The target was an RNA-binding protein from Bacteroidota.

Target sequence: MSDQYYRFNKDNVRRKTGTISLKEAIDDLLNLYKLRGKYNETYIVAYWEKIMGKPIASRTSKIYVSEGKLFIQIDSAPLRSELLMAKNKIIQLINQEIGEEMIREVIFI

Starting binder sequence: PSLATLERRLREIKREIESLHKQMDVVIRQMKEIEKAAGPNPTPAQKAEYLRLDRQMAAIAKQHFAALERKFEVERQIRALQ

Modelled complex:
């Protein structure tokens, strides 16, 4: 956990600063962190936002991974209900983005 | 279906998802306006409208998940052709 903040490569950023979108910058960061760690808490937040979009991420008050379980706290009861019904889809989408079967269960807290 | 067909479908699904995000952003903005106007003691009417918007957000999220599932399947089909 003490090393959860990976150094951003300034040379790569300089080459891309004039041409990259926010989405491209987020994608580049996710790829870099994927090579260094699979379930860093910073990674899971970025994966969640990338997959679900900012609107749903803005309603997510807590998200973390522990022992193959993805723990999610949603501050809206009806949205939480929809996400609960979709939890198998959430597992598929996140594992596809990670590139491996890291998440086996989703738990709403 | 051909790669060109699948790529067209993927672009259409991505546009649908973007439209759903914009709809959700509108609802969230309206909910934030109620929170700001209400302060610490919302009226029953303010609470009712907030809950209505919250349910509307959840309904849009349901459509968003359906679109994400279709996107995943089209992406899988594209990878299978390559």
């Amino acid at each position: 956990m003490s090393d959860q903040y990976y150094r951003f490569n300034k040379d790569n950023v300089r080459r891309k600063t004039g041409t990259i979108s926010l989405k491209e910058a987020i994608d580049d960061l996710l790829n870099l962190y994927k090579l260094r760690g699979k379930y860093n808490e910073t990674y899971i937040v970025a994966y969640w936002e990338k997959i679900m979009g900012k609107p749903i991420a803005s309603r997510t008050s807590k998200i973390y991974v522990s022992e193959g379980k993805l723990f999610i706290q949603i501050d809206s009861a009806p949205l939480r209900s929809e996400l609960l019904m979709a939890k198998n889809k959430i597992i598929q989408l996140i594992n596809q983005e990670i590139g491996e079967e890291m998440i086996r269960e989703v738990i709403f807290i | 279906p051909s790669l060109a067909t699948l790529e067209r479908r993927l672009r259409e699904i991505k546009r649908e998802i973007e439209s759903l995000h914009k709809q959700m952003d509108v609802v969230i903005r309206q909910m934030k306006e109620i929170e700001k106007a209400a302060g610490p003691n919302p009226t029953p009417a303010q609470k009712a409208e907030y809950l209505r918007l919250d349910r509307q957000m959840a309904a849009i999220a349901k459509q968003h998940f359906a679109a994400l599932e279709r996107k995943f399947e089209v992406e899988r089909q594209i990878r299978a052709l390559q």

All structures and binding outcomes described here were computed, and none was measured.

## Candidate 1: R79N

For predicted binding to the target, R79N was inconsequential. The arginine, on the binder's second helix, had only grazed target Q96, and the asparagine made no lasting contact, so there was probably little to lose. The starting design remained the parent, meaning the best design so far and the basis of the next candidate.

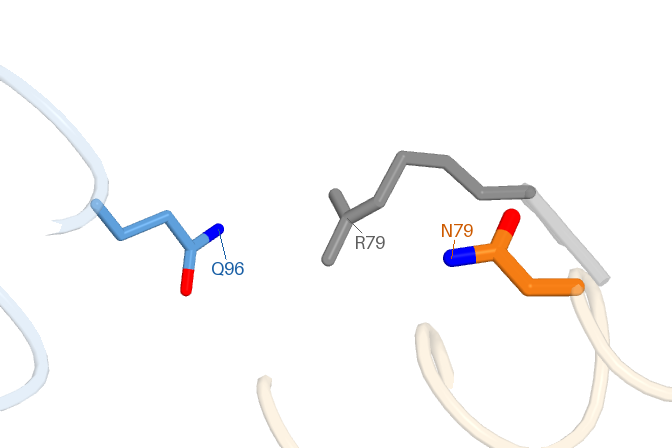
R79N is shown near target Q96, with the old side chain in gray, the new one in orange and the target residue in blue. Dashes in these pictures mark polar contacts in a single prediction; the discussion ignores those that don't recur across predictions.

## Candidate 2: E69Y

Set against the parent, the E69Y variant was indistinguishable in modelled binding and was not kept. Tyrosine on the second helix lay against target K89 as glutamate had, which suggests that either side chain could supply this packing. Elsewhere, binder H21 lost contact with target P55.

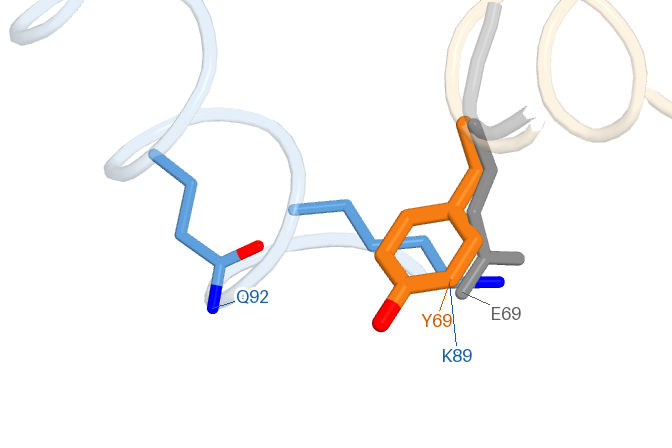
E69Y is shown with target K89 and Q92.

## Candidate 3: M31W

The model suggested that M31W left affinity far lower than before. The methionine, on the first helix, had only brushed target R59, yet the variant could not be placed reliably on the target and was dropped. The large indole may not have fitted at this edge of the interface.

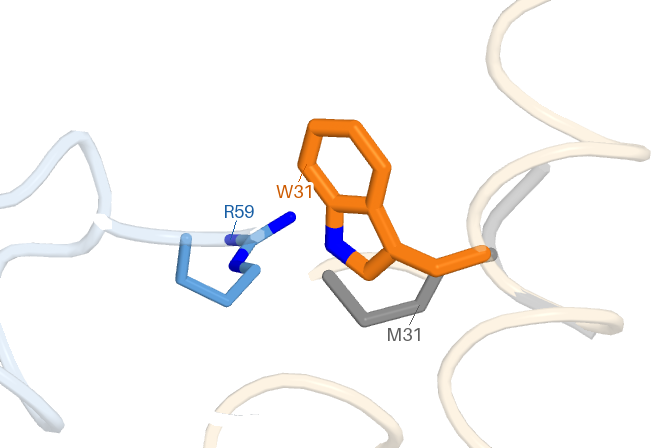
M31W is shown near target R59, with the variant laid onto the parent's pose.

## Candidate 4: H64R

Introducing H64R sharply lowered the binder's predicted affinity, and the parent stood. Histidine on the second helix had rested against target M52, whereas arginine gave no dependable bound structure. A longer, positively charged side chain may have been a poor partner for that nonpolar methionine.

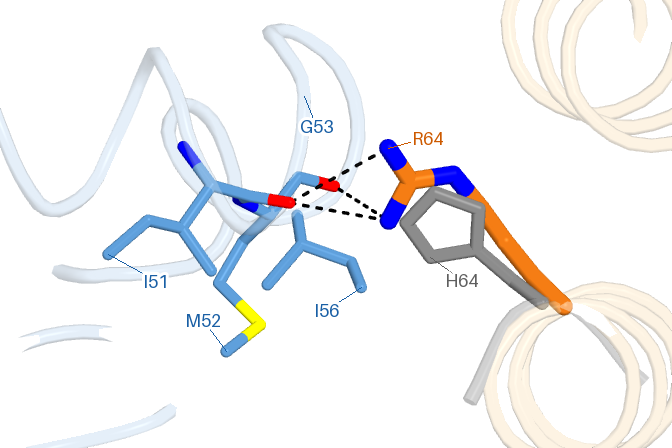
H64R is shown with target I51, M52, G53 and I56.

## Candidate 5: A58S

Introduced into the second helix, A58S was a major setback for computed binding and was discarded. Alanine had sat against target P78, and with serine the binder's placement became uncertain. Serine is only a little larger, so a plausible cause was the cost of burying its hydroxyl against a nonpolar ring.

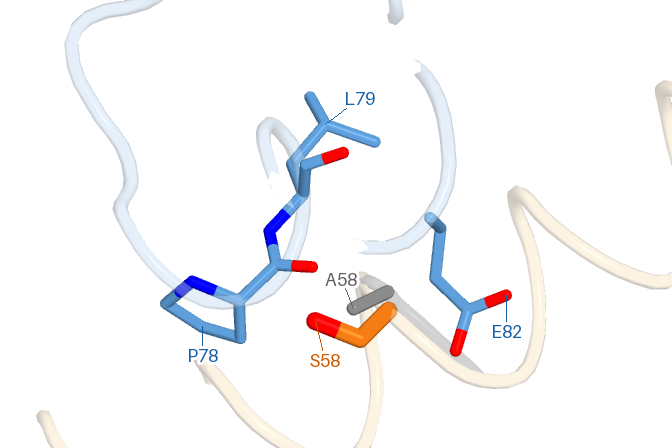
A58S is overlaid on the parent's pose beside target P78, L79 and E82.

## Candidate 6: D54M

After D54M, predicted binding deteriorated severely, and the parent was retained. This second-helix aspartate had formed a salt bridge with target R59, hydrogen-bonded to target S76 and touched target P78. Methionine has no charge and is a poor hydrogen-bond partner, which may explain why no convincing complex emerged.

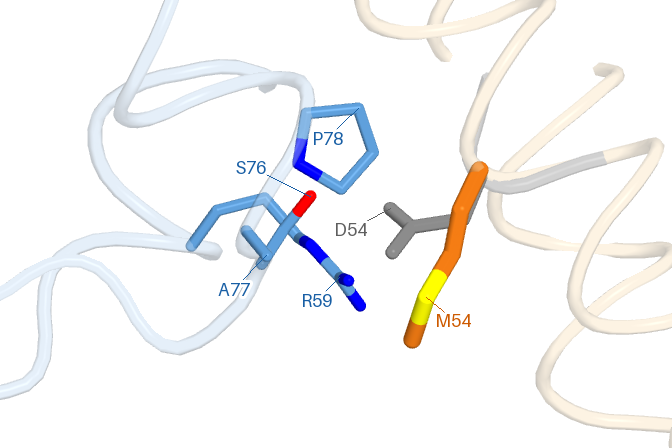
D54M is overlaid on the parent's pose beside target R59, S76, A77 and P78.

## Candidate 7: D54Q

For modelled binding, D54Q was harmful and was not adopted. Glutamine still lay against target S76 and P78, but the aspartate's salt bridge to target R59 and hydrogen bond to S76 were gone. A longer, neutral polar group apparently could not stand in for the carboxylate.

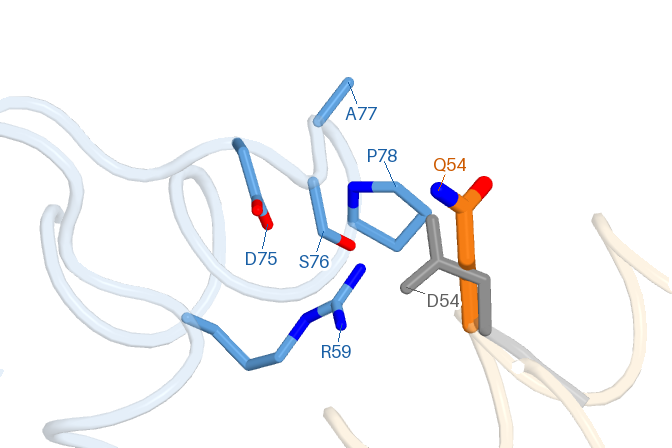
D54Q is shown with target R59 and the target stretch from D75 to P78.

## Candidate 8: D54S

Compared with the parent, the D54S variant was far inferior in predicted binding. No reliable arrangement replaced the aspartate's contacts with target R59, S76 and P78. Nonpolar, amide and small hydroxyl side chains had all fallen short, pointing to a need for the charge and geometry of aspartate, which stayed.

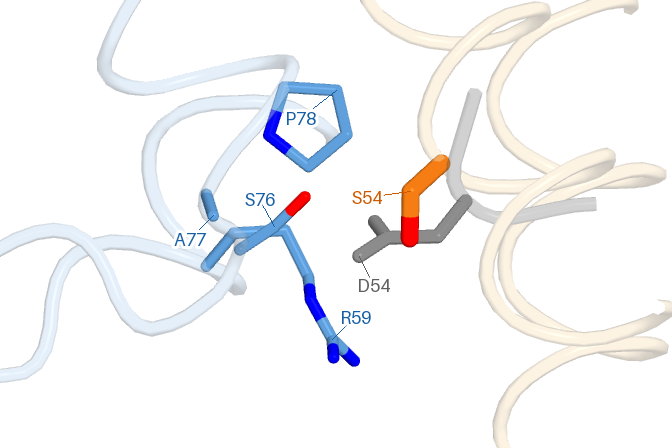
D54S is shown with target R59, S76, A77 and P78.

## Candidate 9: M24N

The model put affinity lower after M24N, so methionine was kept. On the first helix it had packed against target P55 and I56, while asparagine reached only P55.

The surrounding contacts also shifted. Binder I28 and M57 left target P55, M57 met target R59, binder I60 met P55, and binder D25 gained a salt bridge with target K54. These gains seemingly did not repay the lost nonpolar packing.

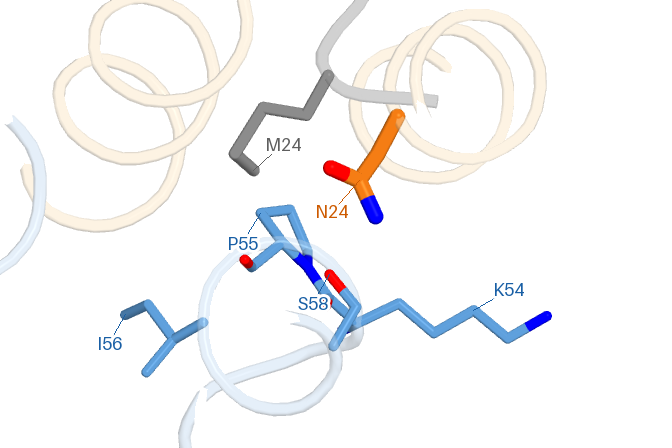
M24N is shown with target K54, P55, I56 and S58.

## Candidate 10: E75R

Introducing E75R raised the binder's predicted affinity, and this candidate became the parent. Glutamate, late in the second helix, had hydrogen-bonded to target Q96, whereas arginine formed a salt bridge with target E97. Reversing the charge probably turned a repulsion from that acidic residue into an attraction.

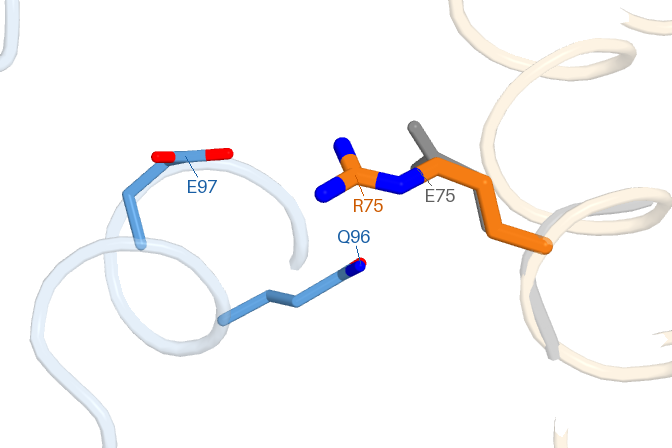
E75R is shown with target Q96 and E97.

## Candidate 11: R55M

In the new parent, R55M was a neutral change for computed binding and was not carried forward. Both side chains reached from the second helix to target P78, suggesting that this contact relied on the aliphatic stalk more than the charge. Binder L68 also picked up a contact with target I51.

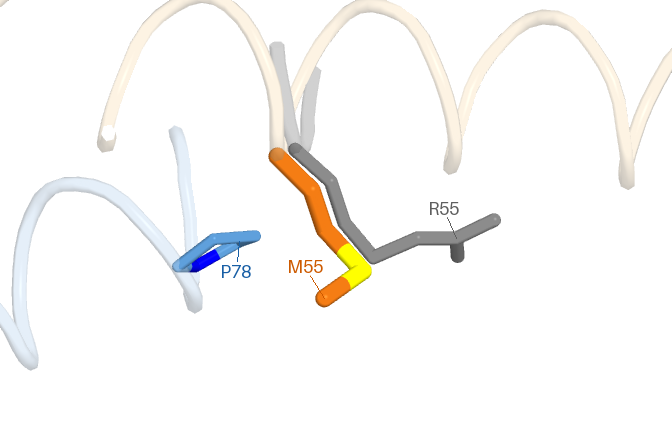
R55M is shown with target P78.

## Candidate 12: A61F

Modelled binding deteriorated greatly after A61F, which was set aside. Alanine on the second helix had scarcely reached target I56 and L79, while phenylalanine pressed against both and against target M52, E82 and L83. The added contacts did not explain the loss, though the ring may have crowded a closely fitting part of the interface.

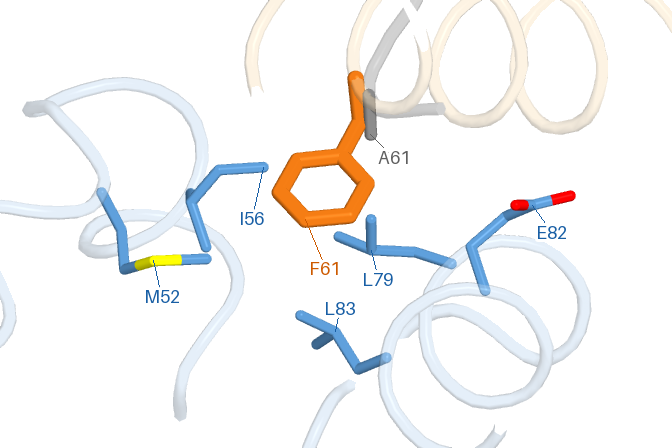
A61F is shown among target M52, I56, L79, E82 and L83.

## Candidate 13: I28A

I28A was harmful to predicted binding, leaving the parent unchanged. Isoleucine on the first helix had spanned target P55 and R59, but alanine kept only P55, and binder H21 lost its own contact with that proline. A methyl group was probably too short to cover this surface.

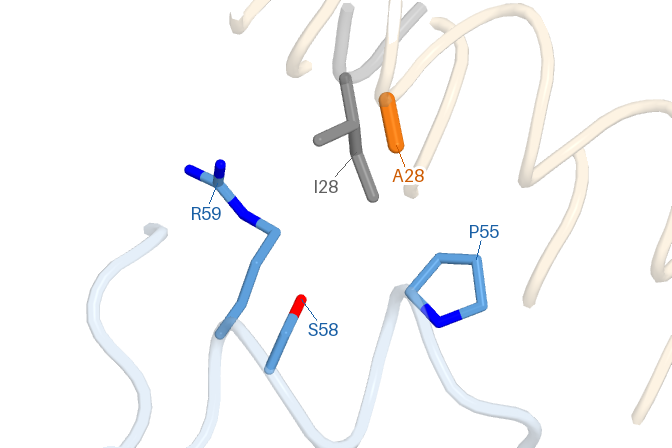
I28A is shown with target P55, S58 and R59.

## Candidate 14: F65W

Against the parent, the F65W variant was markedly inferior in computed binding and was rejected. Phenylalanine on the second helix had occupied a nonpolar patch formed by target M52, L83, A86 and I90. With tryptophan the model settled on no trustworthy complex, perhaps because the patch lacked room for a larger ring system.

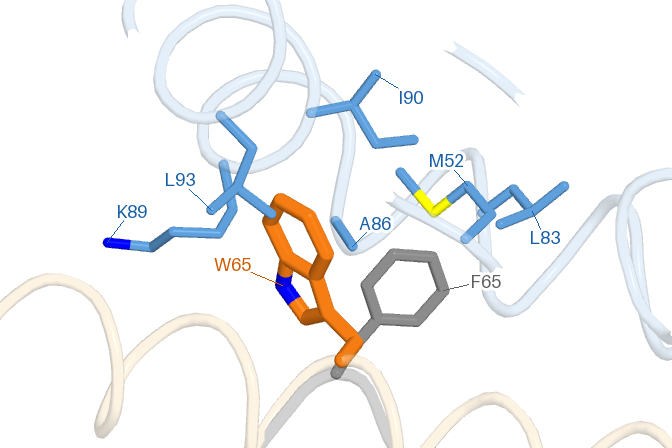
F65W is overlaid on the parent's pose among target M52, L83, A86, K89, I90 and L93.

## Candidate 15: M31W

The model suggested that M31W, now in the parent carrying R75, left affinity much lower, and it was dropped again. Methionine's glancing contact with target R59 once more gave way to an uncertain placement of the whole binder. So light a contact could not account for the loss, and tryptophan's bulk remained a possible cause.

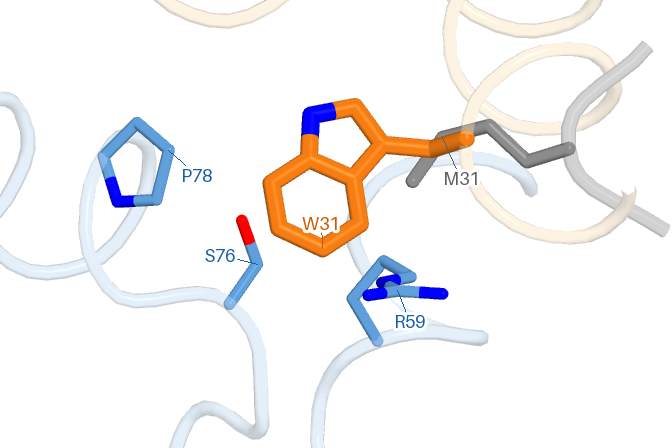
M31W is shown with target R59, S76 and P78.

## Candidate 16: I28F

Introducing I28F lowered predicted affinity, so isoleucine stayed. Phenylalanine preserved the contacts with target P55 and R59 and added target S58, but binder H21 came away from P55, as it had with I28A. Since smaller and larger side chains both fared worse, isoleucine's size and shape probably helped seat the first helix.

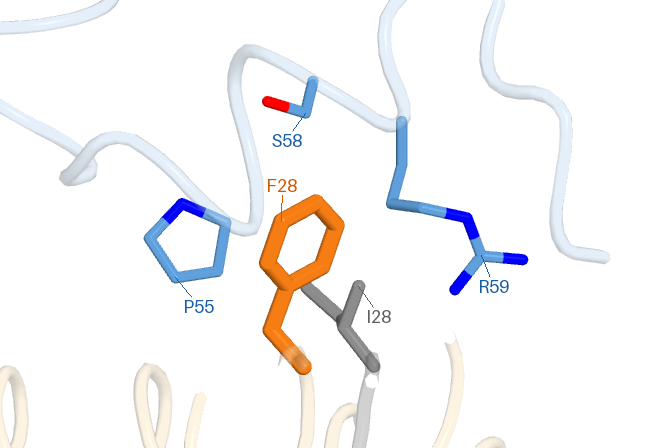
I28F is shown with target P55, S58 and R59.

## Candidate 17: F65L

Introduced into this binder, F65L was a large improvement for modelled binding and joined E75R in the parent. Leucine kept phenylalanine's contacts with target M52, L83 and A86 and gave up target I90. The contacts alone did not explain the gain, but together with F65W the result suggested that a smaller nonpolar side chain fitted this patch with less strain.

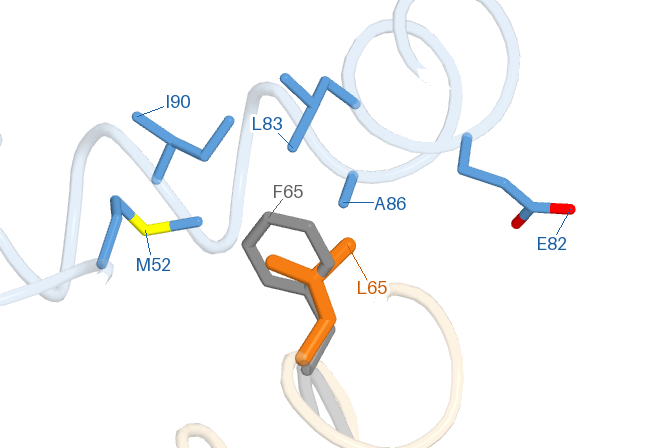
F65L is shown with target M52, E82, L83, A86 and I90.

## Candidate 18: H21N

Predicted binding improved after H21N, and the substitution was kept. Asparagine on the first helix lay against target P55, as histidine had, and the differences appeared on the second helix. Binder M57 gained target L79, binder L65 exchanged target M52 for E82, and binder R75 added a hydrogen bond to target Q96. The smaller side chain may have let the whole binder settle more favorably.

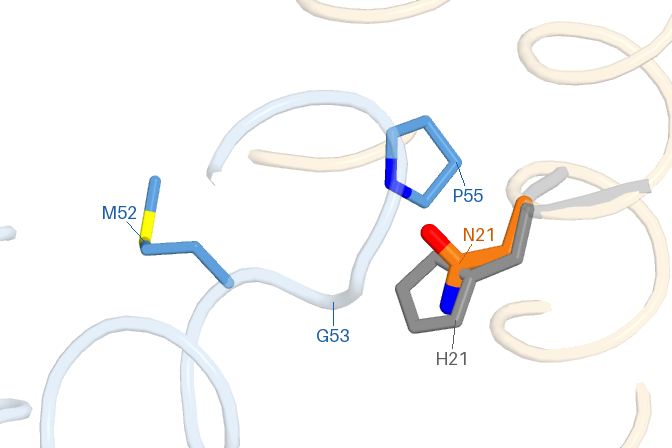
H21N is shown near target M52, G53 and P55, with the previous binder laid onto the new pose.

## The resulting design

The best design carried E75R, F65L and H21N. It was predicted to bind far better than the starting design, and its interface was modelled with confidence.

Final binder sequence: PSLATLERRLREIKREIESLNKQMDVVIRQMKEIEKAAGPNPTPAQKAEYLRLDRQMAAIAKQHLAALERKFEVRRQIRALQ

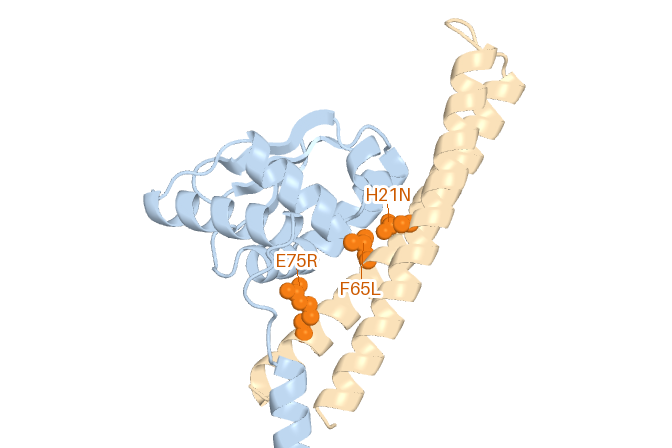
The whole final complex is shown with the target in pale blue, the binder in pale orange and the side chains that differ from the start as orange spheres.

## What the predictions favored

The predictions favored a closely fitted nonpolar surface with complementary charges on either side. Binder position 54 called for aspartate, facing target R59 and S76, and every neutral replacement tried there did worse. At binder position 75, arginine facing target Q96 and E97 was preferred to glutamate.

On the first helix, the favored set around target P55 was a compact asparagine at 21, methionine at 24 and isoleucine at 28. On the second, it was alanine at 58 against target P78 and L79, alanine at 61, histidine at 64 meeting both the side chain and backbone of target M52, and leucine at 65 against target L83 and A86. Binder M57, K62, L68 and F72 also lined the interface but were never varied, while binder positions 55, 69 and 79 each tolerated the one substitution tried.

The predictions argued against larger aromatic side chains at binder positions 28, 31, 61 and 65, even where these added contacts. They also disfavored trimming binder I28 to alanine, and placing asparagine at 24, serine at 58 or arginine at 64, where the binder faced nonpolar target residues.